Antibody swaps against a Complex 1 LYR domain protein

The target was the Complex 1 LYR protein domain-containing protein from Stramenopiles.

Target sequence: MMSSARSLYRQMLSEAKRIKHYNVREYALRRVKIGFEENRGLTGSEASAAYEEGVAQLGVLRRQAAIYNMYPTEASVMEHDRTAIPHN

Starting antibody Fv, numbered sequentially along each chain: VH: EVQLVESGGGLVQPGGSLRLSCAASGFTISSYPMHWVRQAPGKGLEWVASIRPRTNLISYADSVKGRFTISADTSKNTAYLQMNSLRAEDTAVYYCARSAPGFFGPPPGFFPRILDYWGQGTLVTVSS VL: DIQMTQSPSSLSASVGDRVTITCRASQSIDNELAWYQQKPGKAPKLLIYSASNLQSGVPSRFSGSRSGTDFTLTISSLQPEDFATYYCQQTLRRRLTFGQGTKVEIK

This is the structural model for those sequences.
């Protein structure tokens, strides 16, 4: 396992665990774990592309976690309606 | 309004090649995974390929791997499917579709593989 | 890959009937399931995401539910415009998989 990929995985798990809203947090944790599972065994340019995507997704996760933690009541409504989700 | 318009379909002989285009409007493809899904006459939906244009992360169905190449040109807001070594079983309507930008994005991508917008499709016929 | 098995393959029903279509996943996918409607000669259209959430603009007669790995699409009172083929899709894994489709014919 590449040490940079392991570090990315740990960072993403840590950010997901910070989400206060239960349903959002559990979904984020599941997606982080699935994402790394799906990319296990990639090599060469595919592994590099997956790593770069993971870095981009870590940035997104940090921003979305901060947003969800600011809006505890309104966030549960938005979890069920994709079209009402705030534009970043 | 979000629109996807496929083009490039036609009649081609086995072993031939075609390039499909999916022109997007109403959104920037750099932020959204793009997908090709095909439907053979009288049959169901079959996923073909996906691309995340920002990072060029790509996936193919086993049935097309090595023969088809998905790509995106963010400056033209267009996704492509280069189809080589075409076979009769590749005969289908080819749809372009988008999904939410990963598992987190605007809107938050909690369901990133939901195909919320589809093009009209372009017919590819592979026949001698 | 996660296999999606739909039943029935086709059905005939009258306007006003309650119609149910089922989809079974070969392994747990939590609520990560979408339903699509496809009318003849048209592209598929998203009806339901997350197993039970209606997409904007979809009539309230459509609903979805989950029991374990079994998912159901219900049309509470079939209308003439509901004559179509319906597909389920798992949304969990990167390699997308669809059910084989259920054709709903109005008698």
């Amino acid at each position: 396992m590449m040490s940079s990929a392991r570090s990315l995985y740990r960072q993403m798990l840590s950010e997901a665990k910070r989400i206060k809203h239960y349903n959002v947090r559990e979904y984020a944790l599941r997606r982080v774990k699935i994402g790394f599972e799906e990319n296990r065994g990639l090599t060469g340019s595919e592994a590099s592309a997956a790593y770069e995507e993971g870095v981009a997704q870590l940035g997104v996760l940090r921003r979305q976690a901060a947003i969800y933690n600011m809006y505890p009541t309104e966030a549960s409504v938005m979890e069920h309606d994709r079209t009402a989700i705030p534009h970043n | 309004e979000v629109q996807l318009v496929e083009s490039g379909g036609g009649l081609v002989q086995p072993g031939g090649s075609l390039r499909l285009s999916c022109a997007a409007s109403g959104f920037t493809i750099s932020s959204y995974p793009m997908h090709w899904v095909r439907q053979a006459p009288g049959k169901g939906l079959e996923w073909v390929a996906s691309i995340r244009p920002r990072t060029n992360l790509i996936s193919y169905a086993d049935s097309v791997k090595g023969r088809f190449t998905i790509s995106a040109d963010t400056s033209k807001n267009t996704a492509y499917l280069q189809m080589n070594s075409l076979r009769a079983e590749d005969t289908a309507v080819y749809y372009c579709a988008r999904s939410a930008p990963g598992f987190f994005g605007p809107p938050p991508g909690f369901f990133p593989r939901i195909l919320d917008y589809w093009g009209q499709g372009t017919l590819v016929t592979v026949s001698s | 890959d996660i296999q999606m098995t739909q039943s029935p393959s086709s059905l005939s029903a009258s306007v006003g009937d309650r119609v149910t279509i089922t989809c079974r996943a070969s392994q747990s996918i939590d609520n990560e399931l979408a339903w699509y409607q496809q009318k003849p000669g048209k592209a598929p259209k998203l009806l339901i995401y997350s197993a039970s959430n209606l997409q904007s603009g979809v009539p309230s007669r459509f609903s979805g539910s989950r029991s374990g790995t079994d998912f159901t699409l219900t049309i509470s009172s079939l209308q003439p415009e509901d004559f179509a083929t319906y597909y389920c899709q798992q949304t969990l894994r990167r390699r997308l998989t669809f059910g084989q489709g259920t054709k709903v014919e109005i008698k």

Every structure and binding outcome here was predicted by a model, and none was measured.

Round 1. Heavy R52V, in CDR-H2, performed on a par with the starting design in silico and was not kept. Valine still touched target Glu53 but gave up arginine's salt bridge to it. The antibody shifted and heavy Arg54 took over that pairing, which may have covered the loss.

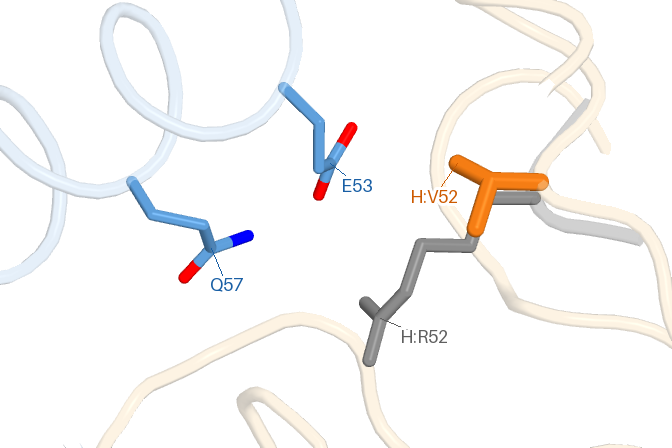
Heavy R52V beside target Glu53 and Gln57, with the old side chain gray, the new one orange and the target's residues blue. Each close-up shows one of several predicted models, with close polar atoms joined by dashes; the text goes by what most predictions agree on, which may be fewer bonds.

Round 2. Heavy L57Y, also in CDR-H2, outperformed the start in silico and became the current lead. Leucine had rested against target Ala49, Ala50 and Glu53. Tyrosine kept the latter two, and both leaned on and hydrogen-bonded to target Asn39. A long ring with a polar tip probably suited this partly polar helical surface.

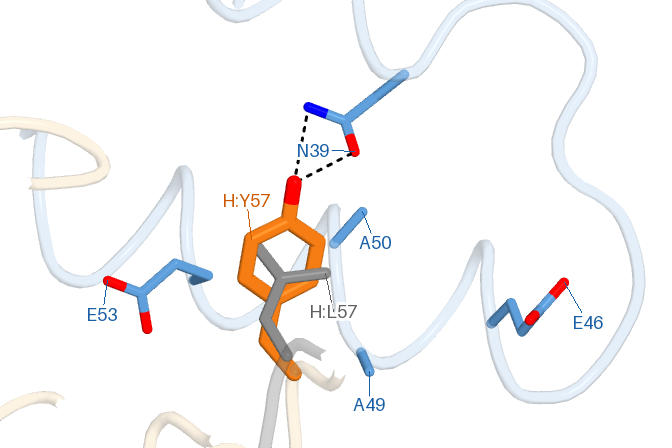
Heavy L57Y with target Asn39, Ala49, Ala50 and Glu53.

Round 3. Heavy F104S and P108K, both in CDR-H3, left performance in silico about level, so the current lead stayed. Serine lost phenylalanine's broad contact with target residues including Val24, Tyr27, Leu61 and Tyr68, while lysine only grazed target Tyr27. Heavy Phe103 and Phe110 moved onto part of the vacated surface, perhaps compensating.

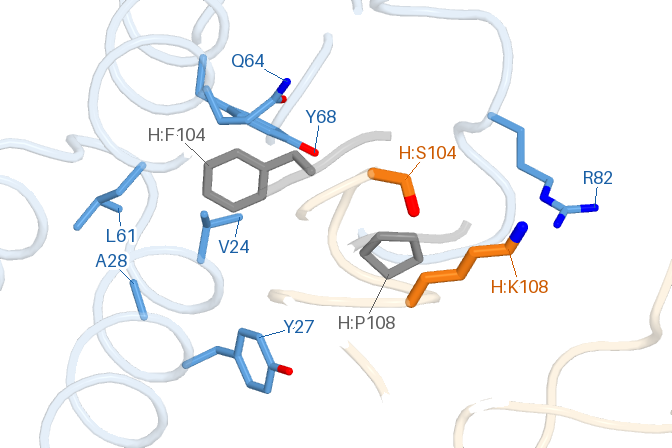
Heavy F104S and P108K with target Val24, Tyr27, Leu61 and Tyr68.

Round 4. Heavy R52I, Y57R and F103S, with light E32F in CDR-L1, underperformed the current lead by far in silico. Heavy Arg57 bonded to target Asn39 and replaced heavy Arg52's bridge to target Glu53. However, serine abandoned heavy Phe103's contacts with target Met12, Arg31 and Leu61, and light Phe32 could not pair with Arg31's charge. No single swap could be blamed.

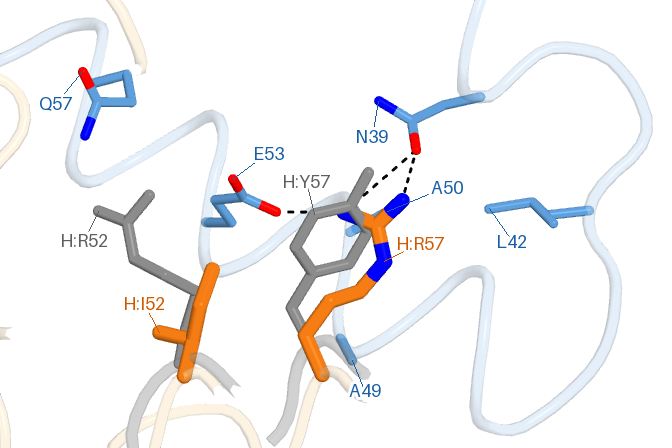
Heavy Y57R and R52I with target Asn39, Ala50 and Glu53.

Round 5. Heavy F104L with light E32D outperformed the current lead in silico, and both were carried forward. Leucine merely brushed target Gln64, so its contacts did not explain the gain. The shorter aspartate kept the salt bridge to target Arg31 and added packing and a hydrogen bond with target Tyr27. That plausibly helped, although neither swap was tested alone.

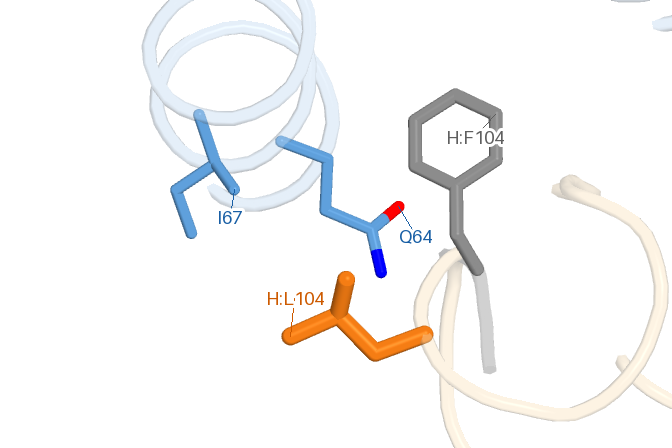
Heavy F104L near target Gln64 and Ile67, with the old binder laid onto the new pose.

Round 6. Heavy Y57H underperformed sharply in silico. Histidine still lay against target Ala50 and Glu53 but lost all contact with target Asn39, presumably because it was too short. As the antibody moved, light Asp32 also left target Tyr27. This lone swap showed how much the current lead depended on the tyrosine.

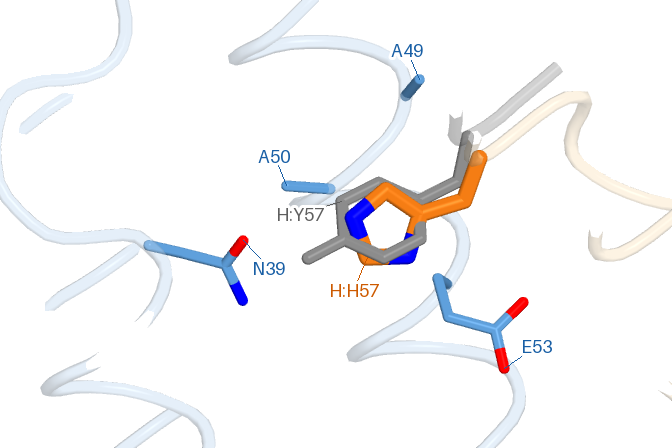
Heavy Y57H with target Asn39, Ala50 and Glu53.

Round 7. Heavy F103Y and F110G, in CDR-H3, roughly matched the current lead in silico and were not adopted. Tyrosine moved from target Leu61 to target Arg31 and Gln57. Glycine surrendered phenylalanine's contacts with target Arg31, Val32 and Leu61, but its backbone bonded to target Gln64. Further new backbone bonds from the loop may have offset the missing ring.

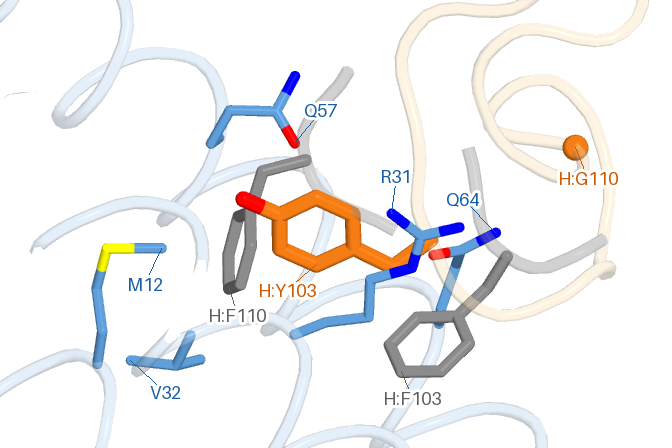
Heavy F103Y and F110G with target Arg31, Val32, Gln57 and Gln64, the old binder laid onto the new pose.

Round 8. With heavy Y57G and F110Y, the design underperformed badly in silico. Glycine lost tyrosine's hold on target Asn39, Ala50 and Glu53. Heavy Tyr110 left the hydrophobic target residues Val32 and Leu61 and hydrogen-bonded to target Tyr27 and Tyr68. Given round 6, removing heavy Tyr57 was the likelier cause.

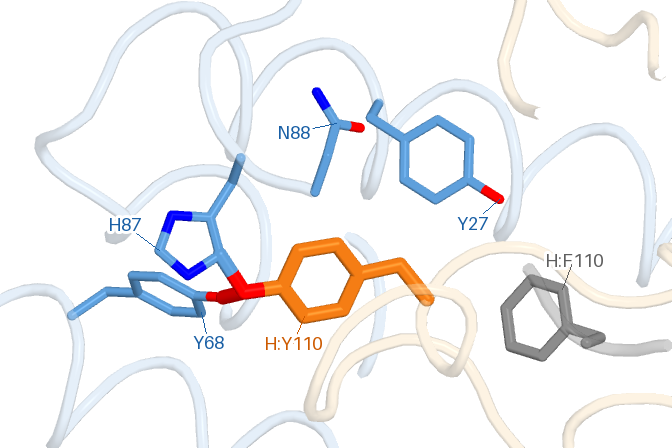
Heavy F110Y with target Tyr27 and Tyr68, the old binder laid onto the new pose.

Round 9. Heavy R52Y with light D30R, in CDR-L1, underperformed by a wide margin in silico. Tyrosine touched target Glu53 without the former salt bridge. On the light chain, arginine turned an attraction to target Arg30 into a meeting of positive charges, and Asp32 lost target Tyr27. Repulsion was a reasonable suspect, since round 1 had tolerated losing heavy Arg52.

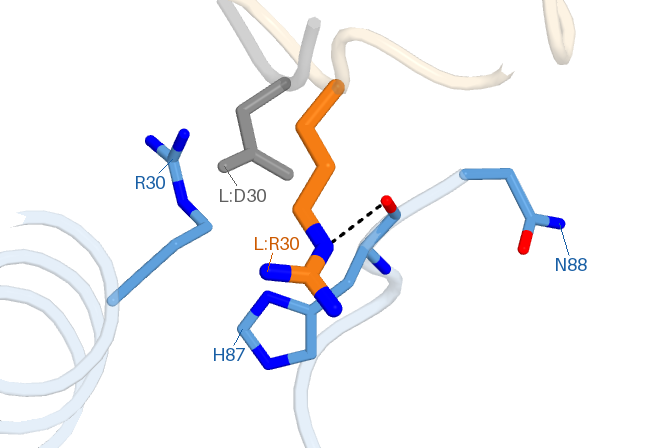
Light D30R beside target Arg30.

Round 10. Heavy L104P and G109S, with light D30E and D32E, underperformed the current lead in silico. The CDR-H3 positions made only glancing contacts before and after. Light Glu30 lost the bridge to target Arg30, while light Glu32 picked it up and kept its hydrogen bond to target Tyr27 but not the packing. Longer acids may have fitted less well, or proline and serine may have constrained the loop.

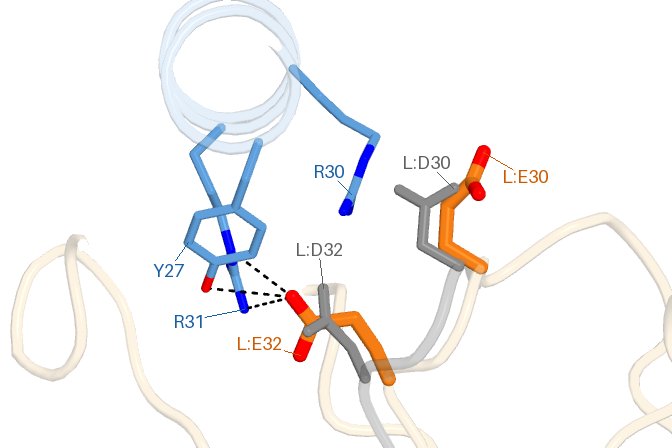
Light D32E and D30E with target Tyr27, Arg30 and Arg31.

Round 11. Heavy Y57W, G109P and F110L, with light D30F, greatly underperformed in silico. Tryptophan hydrogen-bonded to target Asn39 but no longer lay against it, so that bond alone did not secure the outcome. Proline made no lasting contact, leucine lost heavy Phe110's hydrophobic partners, and light Phe30 met target Arg30 without a complementary charge. Any of these could have contributed.

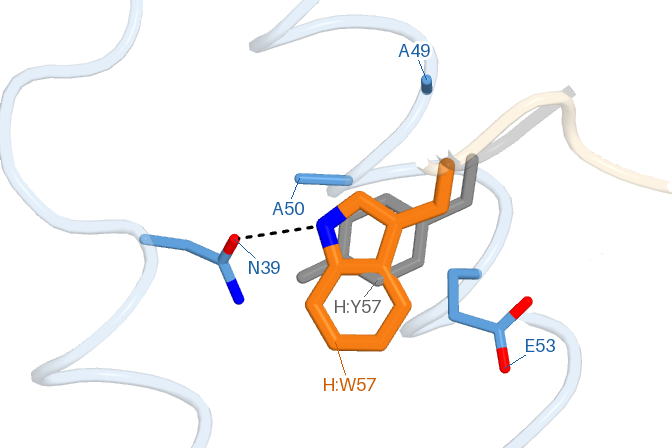
Heavy Y57W with target Asn39, Ala50 and Glu53.

Round 12. Heavy T55V in CDR-H2, plus heavy L104R, G109D and R113Q in CDR-H3, underperformed steeply in silico. Valine kept threonine's packing against target Glu52 and Glu53 but had no hydroxyl to bond with Glu53. The new CDR-H3 side chains found little to hold, and heavy Phe103 lost its backbone bond to target Gln64. Removing heavy Arg113's charge from near target Arg31 did not rescue the combination.

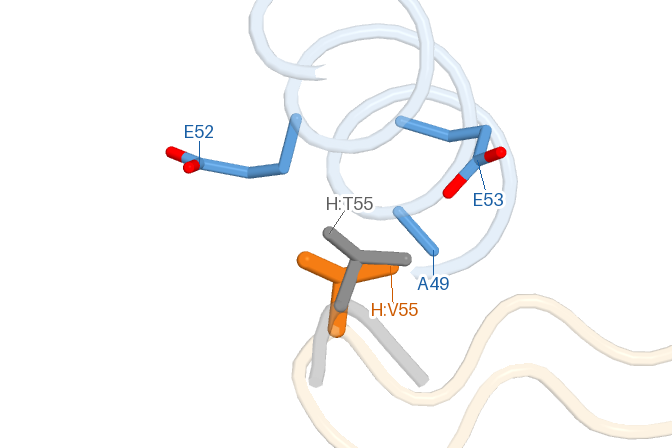
Heavy T55V with target Ala49, Glu52 and Glu53.

Round 13. Heavy T55I and L104I, with light D32E and R93Y, underperformed the current lead severely in silico. Heavy Ile55 lost threonine's hydrogen bond to target Glu53 and its contact with target Glu52, while heavy Ile104 had no stable partner. Light Glu32 preserved its predecessor's contacts, as did light Tyr93 in CDR-L3, against target Ile34 and Glu38. Suspicion therefore leaned toward the heavy chain.

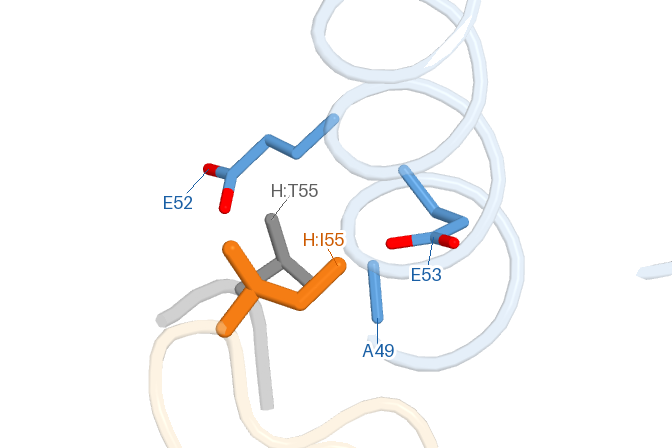
Heavy T55I with target Ala49, Glu52 and Glu53.

Round 14. Heavy T55D, F103L, F110W and F111H underperformed drastically in silico. The model could not place this antibody reliably, so its contacts offered no explanation. The swaps had put an acid where threonine met target Glu52 and Glu53, and replaced CDR-H3 rings that had rested on target Leu61. Repulsion and poorer fit were only conjectures.

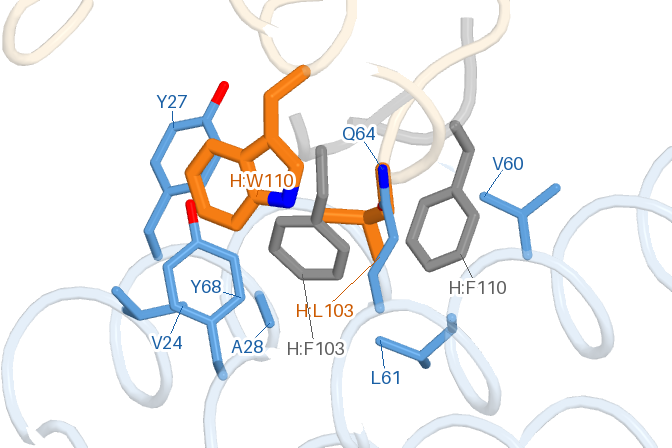
Heavy F110W and F103L with target Tyr27, Leu61, Gln64 and Tyr68, the variant laid onto the earlier design's pose.

Round 15. Heavy P33Y, R54A, P106G and I114V outperformed the current lead in silico, and all were kept. None of the old residues had touched the target consistently. Tyrosine, in CDR-H1, now hydrogen-bonded to target Glu53 and Gln57, while glycine skimmed target Met78 and the other two stayed clear. The new bonds were the most visible explanation, though a more flexible CDR-H3 might also have helped.

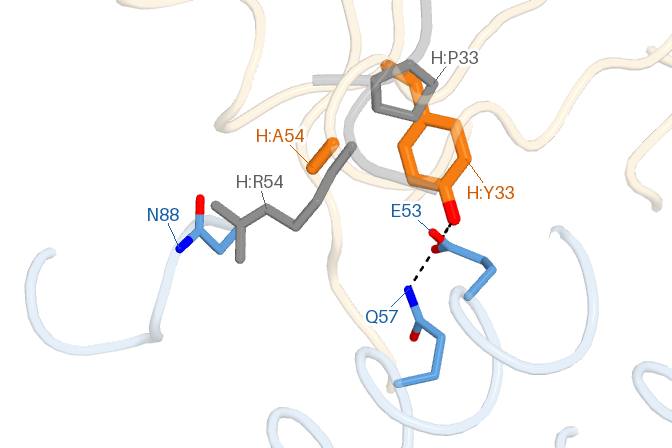
Heavy P33Y and R54A with target Glu53 and Gln57.

The round 15 design was the best overall and far outperformed the start in silico, with a confidently predicted interface. It carried heavy P33Y, R54A, L57Y, F104L, P106G and I114V, plus light E32D.

Final sequence: VH: EVQLVESGGGLVQPGGSLRLSCAASGFTISSYYMHWVRQAPGKGLEWVASIRPATNYISYADSVKGRFTISADTSKNTAYLQMNSLRAEDTAVYYCARSAPGFLGGPPGFFPRVLDYWGQGTLVTVSS VL: DIQMTQSPSSLSASVGDRVTITCRASQSIDNDLAWYQQKPGKAPKLLIYSASNLQSGVPSRFSGSRSGTDFTLTISSLQPEDFATYYCQQTLRRRLTFGQGTKVEIK

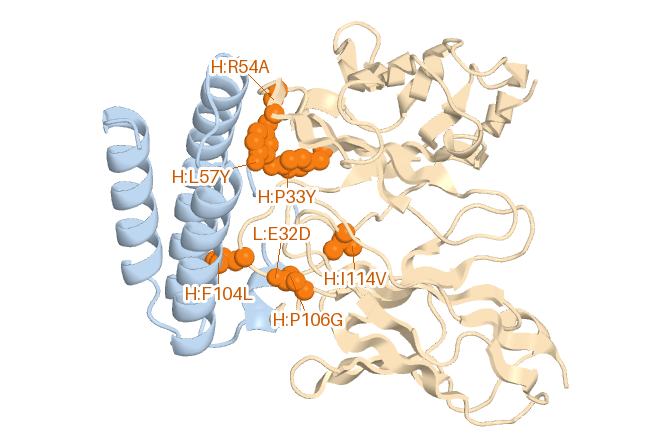
The final complex, with the target pale blue, the binder pale orange and side chains that differ from the start as orange spheres.

Against this target, the predictions favored tyrosine at heavy 57, reaching target Asn39, and polar partners around target Glu53: heavy Tyr33, Thr55 and the more dispensable Arg52. In CDR-H3, they favored an aromatic at heavy 103, against target Met12, Val32 and Leu61. Heavy Leu104 ended up against target Val24, Tyr27 and Tyr68, although a large side chain there had not been essential. On the light chain, they favored aspartates at 30 and 32, facing target Arg30 and Tyr27. Light Arg93 and Arg94 engaged target Glu37, Glu38 and Asn39, but their worth was never isolated.

The clearest thing to avoid was shortening heavy Tyr57. Designs that removed the hydroxyl at heavy 55, the ring at heavy 103 or the aspartate at light 30 also underperformed in silico, but always alongside other swaps, so those warnings were less certain.